Target, a helix-turn-helix type 11 domain-containing protein from Eggerthellaceae: MVNHKPEMIRAEEVAERLGISRTSAYSVIKELNRELAEKGYMTVTGKVSKDYFEQRYFGWKEGIR

Starting antibody Fv: VH: EVQLVQSGAEVKKPGSSVKVSCKASGGSFRILGVSWVRQAPGQGLEWMGGIVPSLGTTNYAQKFQGRVTITADESTSTAYMELSSLRSEDTAVYYCARLDLKPLGSLLWSWGQGTLVTVSS VL: NFMLTQPHSVSESPGKTVTISCTRSSGSIRRNQVYWYQQRPGSAPTTVIYRGRYRPSGVPDRFSGSIDSSSNSASLTISGLKTEDEADYYCQSVDRSSDAYVFGGGTKLTVL

Computed backbone of the complex, before any changes:
């Protein structure tokens, strides 16, 4: 059984990583959390799972783990 | 695929206002926001401002603060840009652009076809 | 607040390589914040490079993007030039302090 605390990412880092405005980054986080909630995961307003963000935007072909 | 269709060309007198619409179809209109960018004849692209419809938040370039109002109607998937106190130098093609989230990490702006606004006496 | 400065025009022959620079006036240029657009006459802009180095689907691999930290600039490089590449090219970044997008002045590419 794995006991890991999920690492979270917030709007400032999302904006930096994607090269977008902070305002747009909040909408990205909101959409990613909507996707996660539809899959049955618990979500927190204003931040999102860093692993999900990485997989969603950076996948294997972009070389980000 | 998101398609952005803008309202038709307009001819305006100095001192009046113009309101340009931008209707989104396909994809989600409210998720990533809409920006407005203009281009005067023979000139470059100039960011005016944007809105995130799902959050109701706007941000305006300092140059246009006080003259531009950007709004959205989520029920019709339409964003609007209104520019007041028009001058001849406001003659330009006005573009809307949407930040499009694609699978596999692509994050791209999709652009509307542009709306020519001519301000002349 | 910063400006993005591009050469006004560049020209080169078919089959050759051209590089279009985009220099940031203050603050460090960041690769992930640089987007490049192509605009043909009478048309809306289209993205050719996002986050400084990636190509959207359908953009030929002869388009590439890079950063030079020492000159505080980004570059769009087009190799194997074709006549259809004749267009205006814009760089764009985000000003995090004002939460605003900033465009470069644009570069007219002529393919002779």
């Amino acid at each position: 059984m794995v006991n890991h605390k999920p690492e979270m990412i917030r709007a400032e880092e999302v904006a930096e990583r994607l090269g977008i405005s902070r305002t747009s980054a909040y909408s990205v986080i909101k959409e990613l959390n909507r996707e996660l909630a539809e899959k049955g995961y618990m979500t927190v307003t204003g931040k999102v799972s860093k692993d999900y963000f990485e997989q969603r935007y950076f996948g294997w072909k972009e070389g980000i783990r | 695929e998101v398609q952005l269709v803008q309202s038709g060309a307009e001819v305006k007198k100095p001192g009046s206002s113009v309101k340009v619409s931008c209707k989104a179809s396909g994809g989600s209109f409210r998720i990533l926001g809409v920006s407005w960018v203009r281009q005067a004849p023979g000139q470059g692209l100039e960011w005016m401002g944007g809105i995130v419809p799902s959050l109701g938040t706007t941000n305006y370039a300092q140059k246009f603060q006080g003259r531009v109002t950007i709004t959205a109607d989520e029920s019709t998937s339409t964003a609007y840009m209104e520019l007041s106190s028009l001058r001849s130098e406001d003659t330009a093609v006005y573009y809307c652009a949407r930040l499009d989230l694609k699978p596999l990490g692509s994050l791209l702006w999709s652009w509307g076809q542009g709306t020519l606004v001519t301000v002349s006496s | 607040n910063f400006m993005l400065t591009q050469p006004h025009s560049v020209s080169e022959s078919p089959g050759k390589t051209v590089t279009i620079s985009c220099t940031r006036s203050s603050g460090s240029i960041r690769r992930n914040q640089v987007y490049w657009y192509q605009q043909r006459p009478g048309s809306a802009p289209t993205t050719v490079i996002y986050r400084g180095r990636y190509r959207p689907s359908g953009v030929p691999d002869r388009f590439s993007g890079s950063i030079d930290s020492s000159s505080n600039s980004a570059s769009l490089t087009i190799s194997g030039l074709k006549t259809e590449d004749e267009a205006d090219y814009y760089c764009q970044s985000v000003d995090r302090s004002s939460d605003a997008y900033v465009f470069g002045g644009g570069t007219k590419l002529t393919v002779l």

The site centers on the target's G19–I20–S21 loop and its flanking helices, with E12, E16 and L18 on one side and T23, S24, S27 and E31 on the other. Target R56 and Y57 contribute from farther along the chain. All structures and binding effects described here are predicted by computation, not measured in a laboratory. Numbering is sequential along each chain and follows no antibody scheme.

## Step 1: Heavy-chain G33E

Q: Does heavy-chain G33E confer improved recognition of the target?

A: Yes, predicted recognition improves greatly over the start. This CDR-H1 glycine has no stable contact, whereas glutamate hydrogen-bonds to target S21 and S24 and rests against S24. A carboxylate is a good acceptor for serine hydroxyls, which probably explains the gain, even though light-chain Y101 loses its packing with target I20. G33E is carried forward.

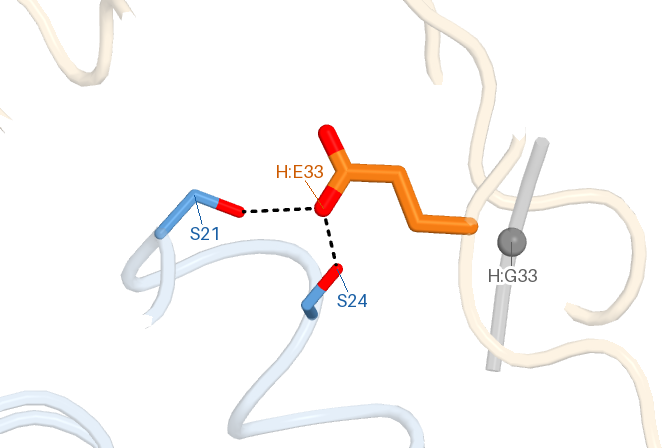
Heavy-chain G33E is shown with the old residue in gray, the new side chain in orange, and target S21 and S24 in blue. Throughout, dashed lines are the polar contacts of just the one model drawn; the text goes by what most predictions agree on, which may be fewer bonds.

## Step 2: Heavy-chain R30Q/light-chain D99P

Q: Is the heavy-chain R30Q/light-chain D99P variant predicted to bind more strongly?

A: No, it appears to bind far more weakly, and its pose is too uncertain to read new contacts from. In the running best, heavy-chain R30 forms a salt bridge with target E31. Light-chain D99, in CDR-L3, lies against target S21 and R22 and hydrogen-bonds to T23 and the backbone of R22 and T23. Proline cannot reproduce an aspartate's side-chain bonds and glutamine lacks arginine's charge, but this step cannot separate the two effects. Neither mutation is kept.

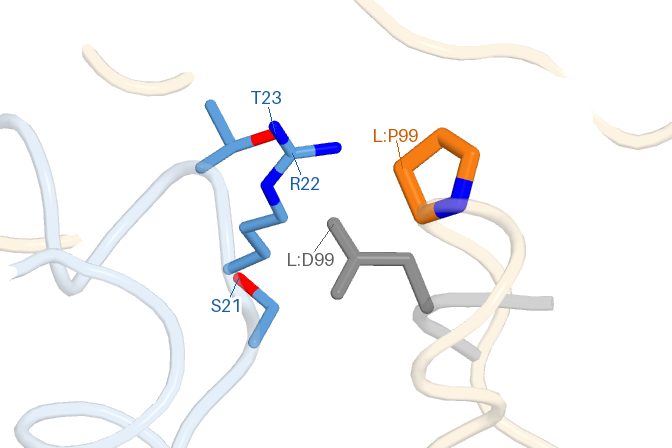
Light-chain D99P is shown with target S21, R22 and T23.

## Step 3: Light-chain R96D

Q: Would the light-chain R96D variant bind less well than the running best?

A: Yes, it is expected to bind less well. The CDR-L3 arginine forms a salt bridge with target E16, packs against A15 and E16, and hydrogen-bonds to the A15 backbone. Aspartate makes only a hydrogen bond from its own backbone to target R22. A negative charge probably suits this acidic part of the target poorly, and the arginine stays.

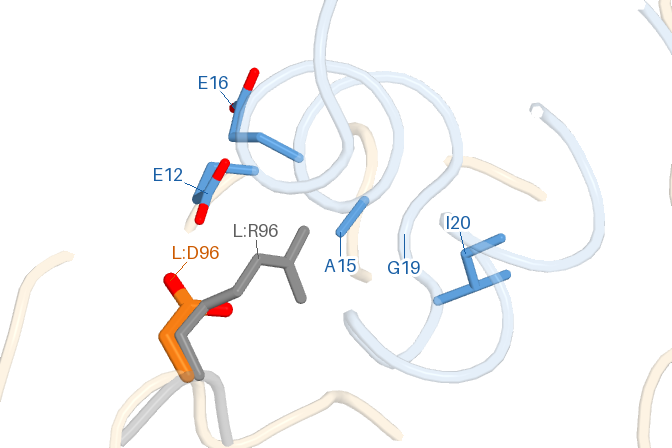
Light-chain R96D is shown with target E12, A15, E16, G19 and I20.

## Step 4: Heavy-chain K102Y/light-chain N32F

Q: If heavy-chain K102Y/light-chain N32F were made, would you call the result a stronger or weaker binder?

A: Weaker, by prediction. Heavy-chain K102 only grazes target R56, while tyrosine hydrogen-bonds to target E31 and R34. In CDR-L1, light-chain N32 bonds to the backbone of target E16 and packs against R17, but phenylalanine merely leans on E16. Other contacts rearrange, with gains in CDR-H1 and CDR-L1 and losses that include CDR-H2's hold on target Y26 and K30. Losing the asparagine's bond may matter, though neither mutation is isolated. Both are dropped.

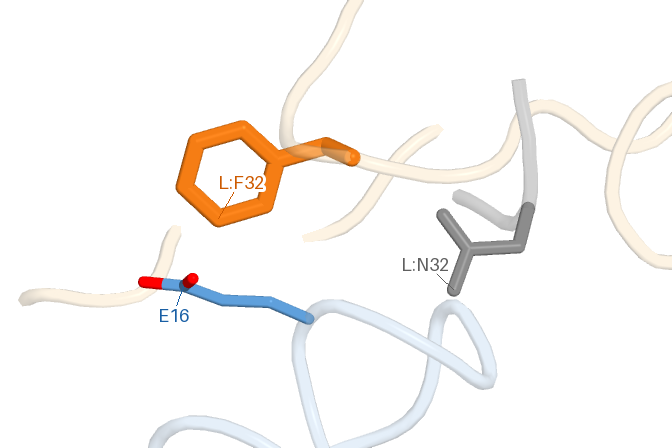
Light-chain N32F is shown with target E16, with the old binder laid onto the new pose.

## Step 5: Light-chain Y35R

Q: What's the binding verdict on light-chain Y35R?

A: Unfavorable: weaker predicted binding. The tyrosine hydrogen-bonds to the backbone of target L18, and arginine reaches that of G19 as well. New bonds also appear elsewhere, but heavy-chain S54 and L55 lose target K30 and Y26, and light-chain R30 loses its salt bridge with target E16. Accommodating the long, charged side chain may cost more across the interface than it returns. The tyrosine stays.

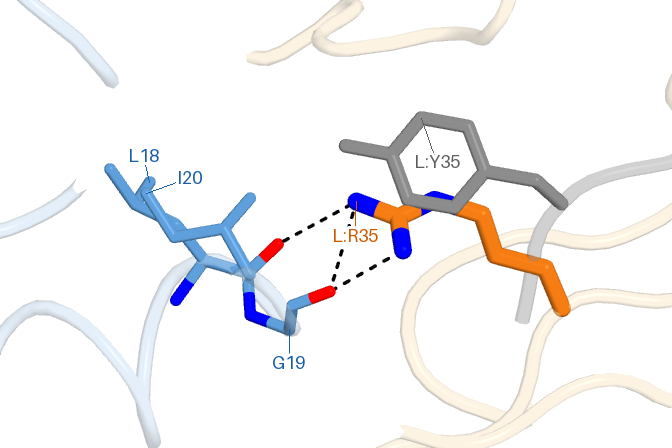
Light-chain Y35R is shown with target L18, G19 and I20.

## Step 6: Heavy-chain T57N

Q: Does heavy-chain T57N improve recognition of the target?

A: No; predicted recognition is essentially unaffected. Both threonine and asparagine pack against target T23 from CDR-H2, so either small polar side chain seems adequate. The running best is unchanged.

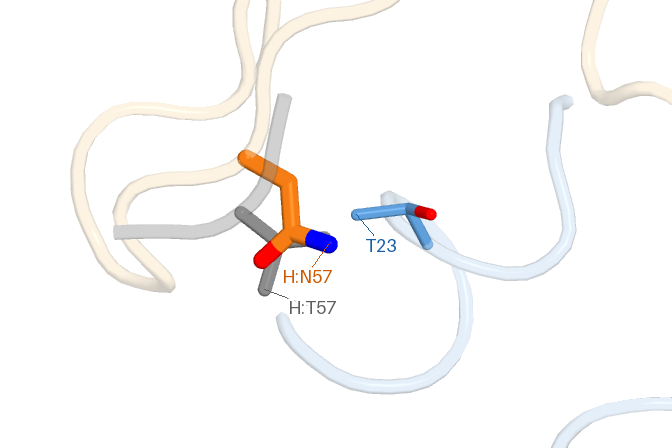
Heavy-chain T57N is shown with target T23.

## Step 7: Heavy-chain L99I

Q: Is the heavy-chain L99I variant predicted to bind the target more strongly?

A: No, it appears to bind more weakly. The CDR-H3 leucine sits against target I20, while isoleucine finds no lasting contact. The two have the same size, but isoleucine branches nearer the backbone, so this hydrophobic contact probably depends on shape. Leucine is retained.

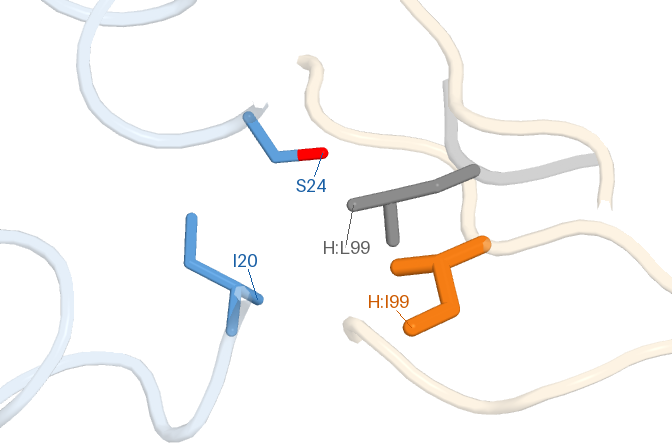
Heavy-chain L99I is shown with target I20 and S24.

## Step 8: Heavy-chain L101V

Q: Would heavy-chain L101V leave the antibody binding less well than the running best?

A: Yes, less well in the prediction. This CDR-H3 leucine packs against target Y57, and valine touches both Y57 and E31. Light-chain R51 gains a bond to the target Y57 backbone, but heavy-chain E33 loses its bond to target S21 and heavy-chain L55 leaves target Y26. The shorter side chain may make the antibody settle differently, at the expense of those contacts. The mutation is dropped.

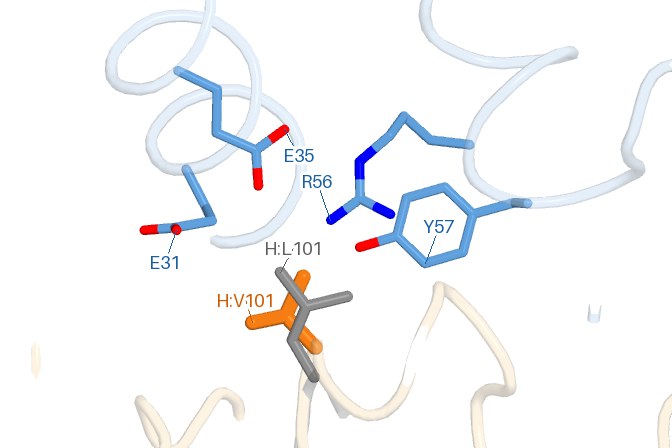
Heavy-chain L101V is shown with target E31, E35, R56 and Y57.

## Step 9: Heavy-chain L32T/light-chain Q33Y

Q: With heavy-chain L32T/light-chain Q33Y, would you call the result a stronger or weaker binder?

A: Stronger, as modelled. Light-chain Q33 only brushes target E16 and G19, whereas tyrosine packs against R17 and G19. Heavy-chain L32 skims target S24, S27 and V28, and threonine has no persistent contact. Heavy-chain P103 and light-chain R31 gain packing with target E31 and E16 respectively, while light-chain R30 loses its salt bridge.

Glycine leaves its backbone accessible to a flat ring, making the tyrosine a plausible contributor, but the result belongs to the pair. Both mutations join the running best.

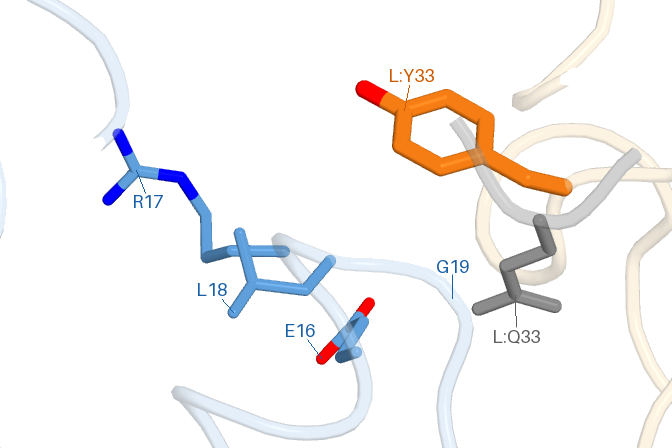
Light-chain Q33Y is shown with target E16, R17, L18 and G19.

## Step 10: Heavy-chain S54N/light-chain Y33F

Q: What's the binding verdict on heavy-chain S54N/light-chain Y33F?

A: Indifferent: no real change is predicted. In CDR-H2, asparagine preserves the serine's hydrogen bonds to target S27 and K30. Phenylalanine stays on target G19 but loses R17, and light-chain V94 slips off target I20. The ring may matter more than its hydroxyl, although the two mutations could offset each other. Neither is carried forward.

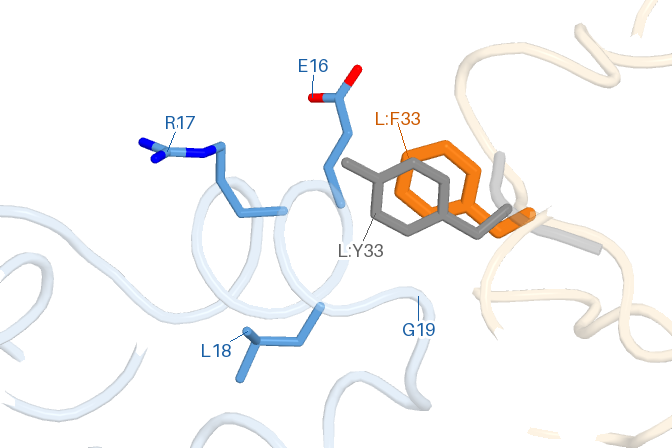
Light-chain Y33F is shown with target E16, R17, L18 and G19.

## Step 11: Heavy-chain K102S

Q: Does heavy-chain K102S confer improved recognition of the target?

A: No; computed recognition stays about the same. Lysine and serine each make only glancing contact with target Y57, suggesting that the lysine's length and charge add little. Light-chain Y101 gains packing with target S21 without evident benefit. The lysine remains.

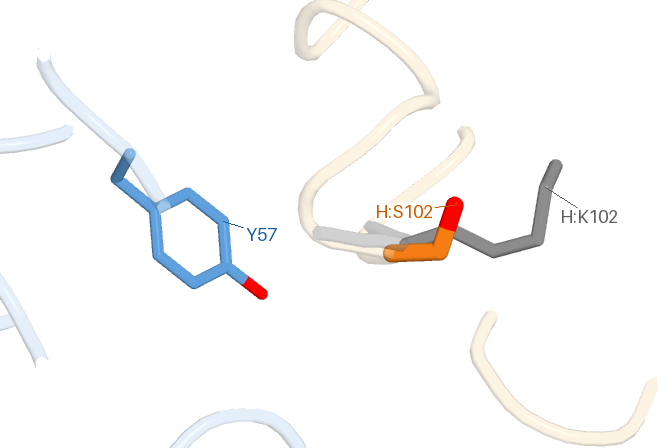
Heavy-chain K102S is shown with target Y57.

## Step 12: Heavy-chain R30L

Q: Is the heavy-chain R30L variant predicted to bind more strongly?

A: No, it appears comparable. The CDR-H1 arginine forms a salt bridge with target E31 but also lies near the positive target R34. Leucine holds on to neither, so losing an attraction and a repulsion together may roughly cancel. The running best keeps arginine.

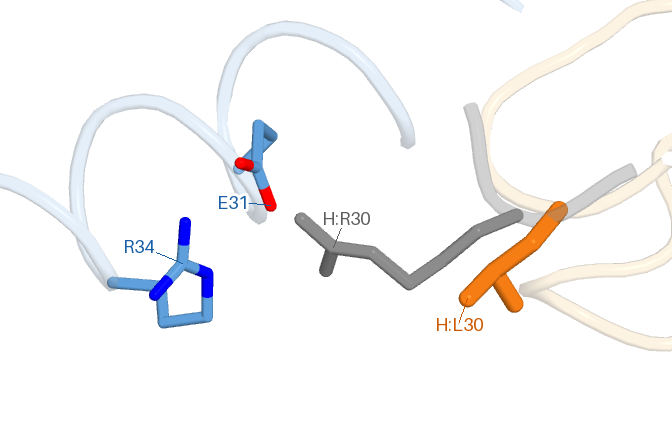
Heavy-chain R30L is shown with target E31 and R34.

## Step 13: Light-chain Y101W

Q: Would the light-chain Y101W variant bind less well than the running best?

A: No, it is expected to bind about as well. The CDR-L3 tyrosine scarcely reaches target I20 and S21, and tryptophan makes no stable contact. CDR-L1 gains polar contacts with target E16 and R17, while some packing against target E16, I20 and E31 is lost. The larger ring seems to offer no net advantage and is not kept.

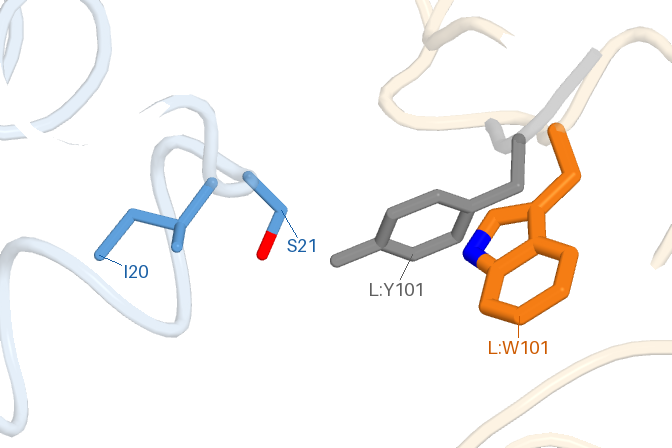
Light-chain Y101W is shown with target I20 and S21.

## Step 14: Light-chain V94L

Q: If light-chain V94L were made, would the binder be stronger or weaker?

A: Stronger, according to the prediction. The CDR-L3 valine packs against target I20 and S21, and leucine against S21 alone, so local contacts do not explain the gain. Elsewhere, light-chain R30 regains its salt bridge with target E16 and light-chain N32 bonds to the backbone of target E16 and R17, while light-chain R31 and R96 lose some packing. Leucine may seat the light chain better, though the same polar contacts appear in step 13 without benefit. V94L is carried forward.

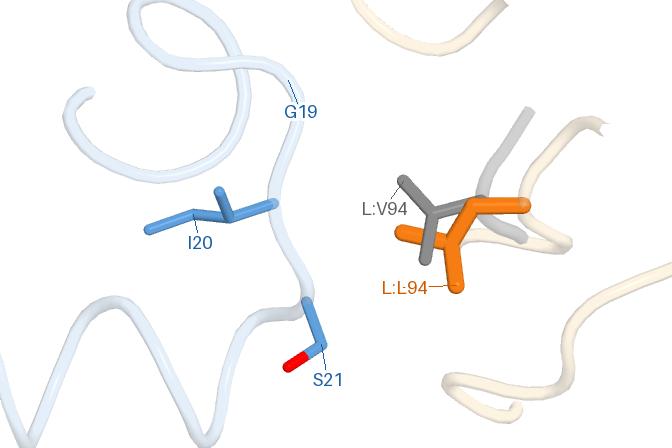
Light-chain V94L is shown with target G19, I20 and S21.

## Step 15: Heavy-chain R30Y

Q: What's the binding verdict on heavy-chain R30Y?

A: Indifferent: predicted binding hardly changes. Tyrosine only grazes target E31 and R34, giving up the arginine's salt bridge with the former and its like-charge approach to the latter. Arginine stays. Since this position tolerates both leucine and tyrosine, light-chain D99P is the likelier cause of the large loss in step 2, although it is never tested alone.

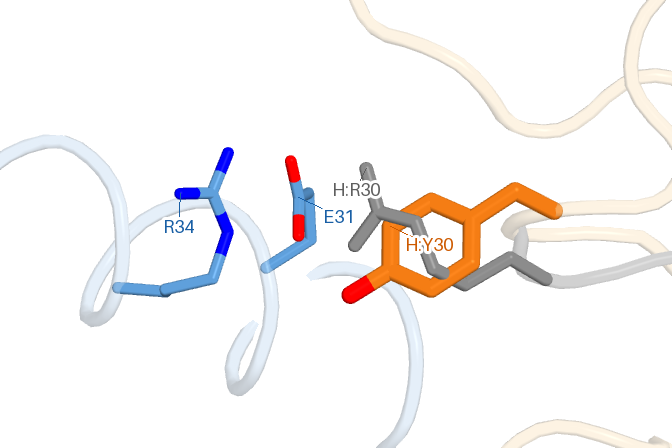
Heavy-chain R30Y is shown with target E31 and R34.

## The overall best

The best design is the step 14 variant, with heavy-chain L32T/G33E and light-chain Q33Y/V94L. It is predicted to bind far better than the start, and its interface is modelled with confidence.

Final sequence: VH: EVQLVQSGAEVKKPGSSVKVSCKASGGSFRITEVSWVRQAPGQGLEWMGGIVPSLGTTNYAQKFQGRVTITADESTSTAYMELSSLRSEDTAVYYCARLDLKPLGSLLWSWGQGTLVTVSS VL: NFMLTQPHSVSESPGKTVTISCTRSSGSIRRNYVYWYQQRPGSAPTTVIYRGRYRPSGVPDRFSGSIDSSSNSASLTISGLKTEDEADYYCQSLDRSSDAYVFGGGTKLTVL

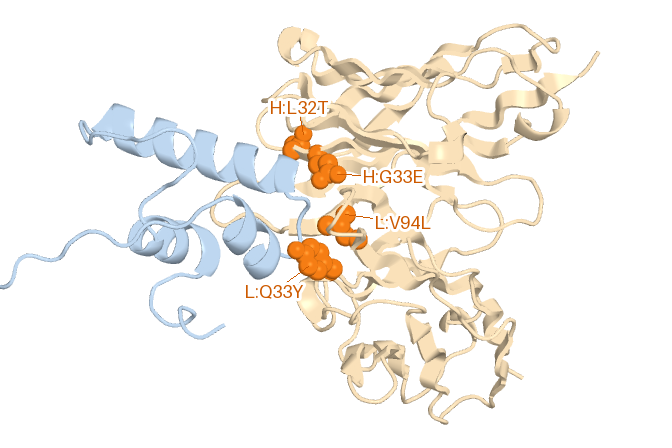
The whole final complex is shown with the target in pale blue, the binder in pale orange, and side chains that differ from the start as orange spheres.

## What this target wants

The predictions favor a binder that surrounds the target's G19–S21 loop. The largest gain comes from glutamate at heavy-chain 33, accepting hydrogen bonds from target S21 and S24. Leucine is preferred at heavy-chain 99 and 101, against target I20 and its surroundings, and at light-chain 94, against target S21. An aromatic ring at light-chain 33, over target G19, is favored in combination with heavy-chain T32.

Around that center, the predictions favor keeping the polar contacts: light-chain R96 facing the acidic target E12 and E16, light-chain D99 at target R22 and T23, and light-chain N32 at the backbone of target E16 and R17. The evidence for light-chain D99 and N32 comes only from paired mutations. Heavy-chain 30 and 57 and light-chain 101 tolerate the single replacements tried, and heavy-chain 102 accepts serine.

The predictions disfavor charge reversal at light-chain 96, arginine at light-chain 35, the β-branched replacements tried at heavy-chain 99 and 101, and probably proline at light-chain 99. They also discourage judging a mutation by its new hydrogen bonds alone, since a local gain can come with losses elsewhere in the interface.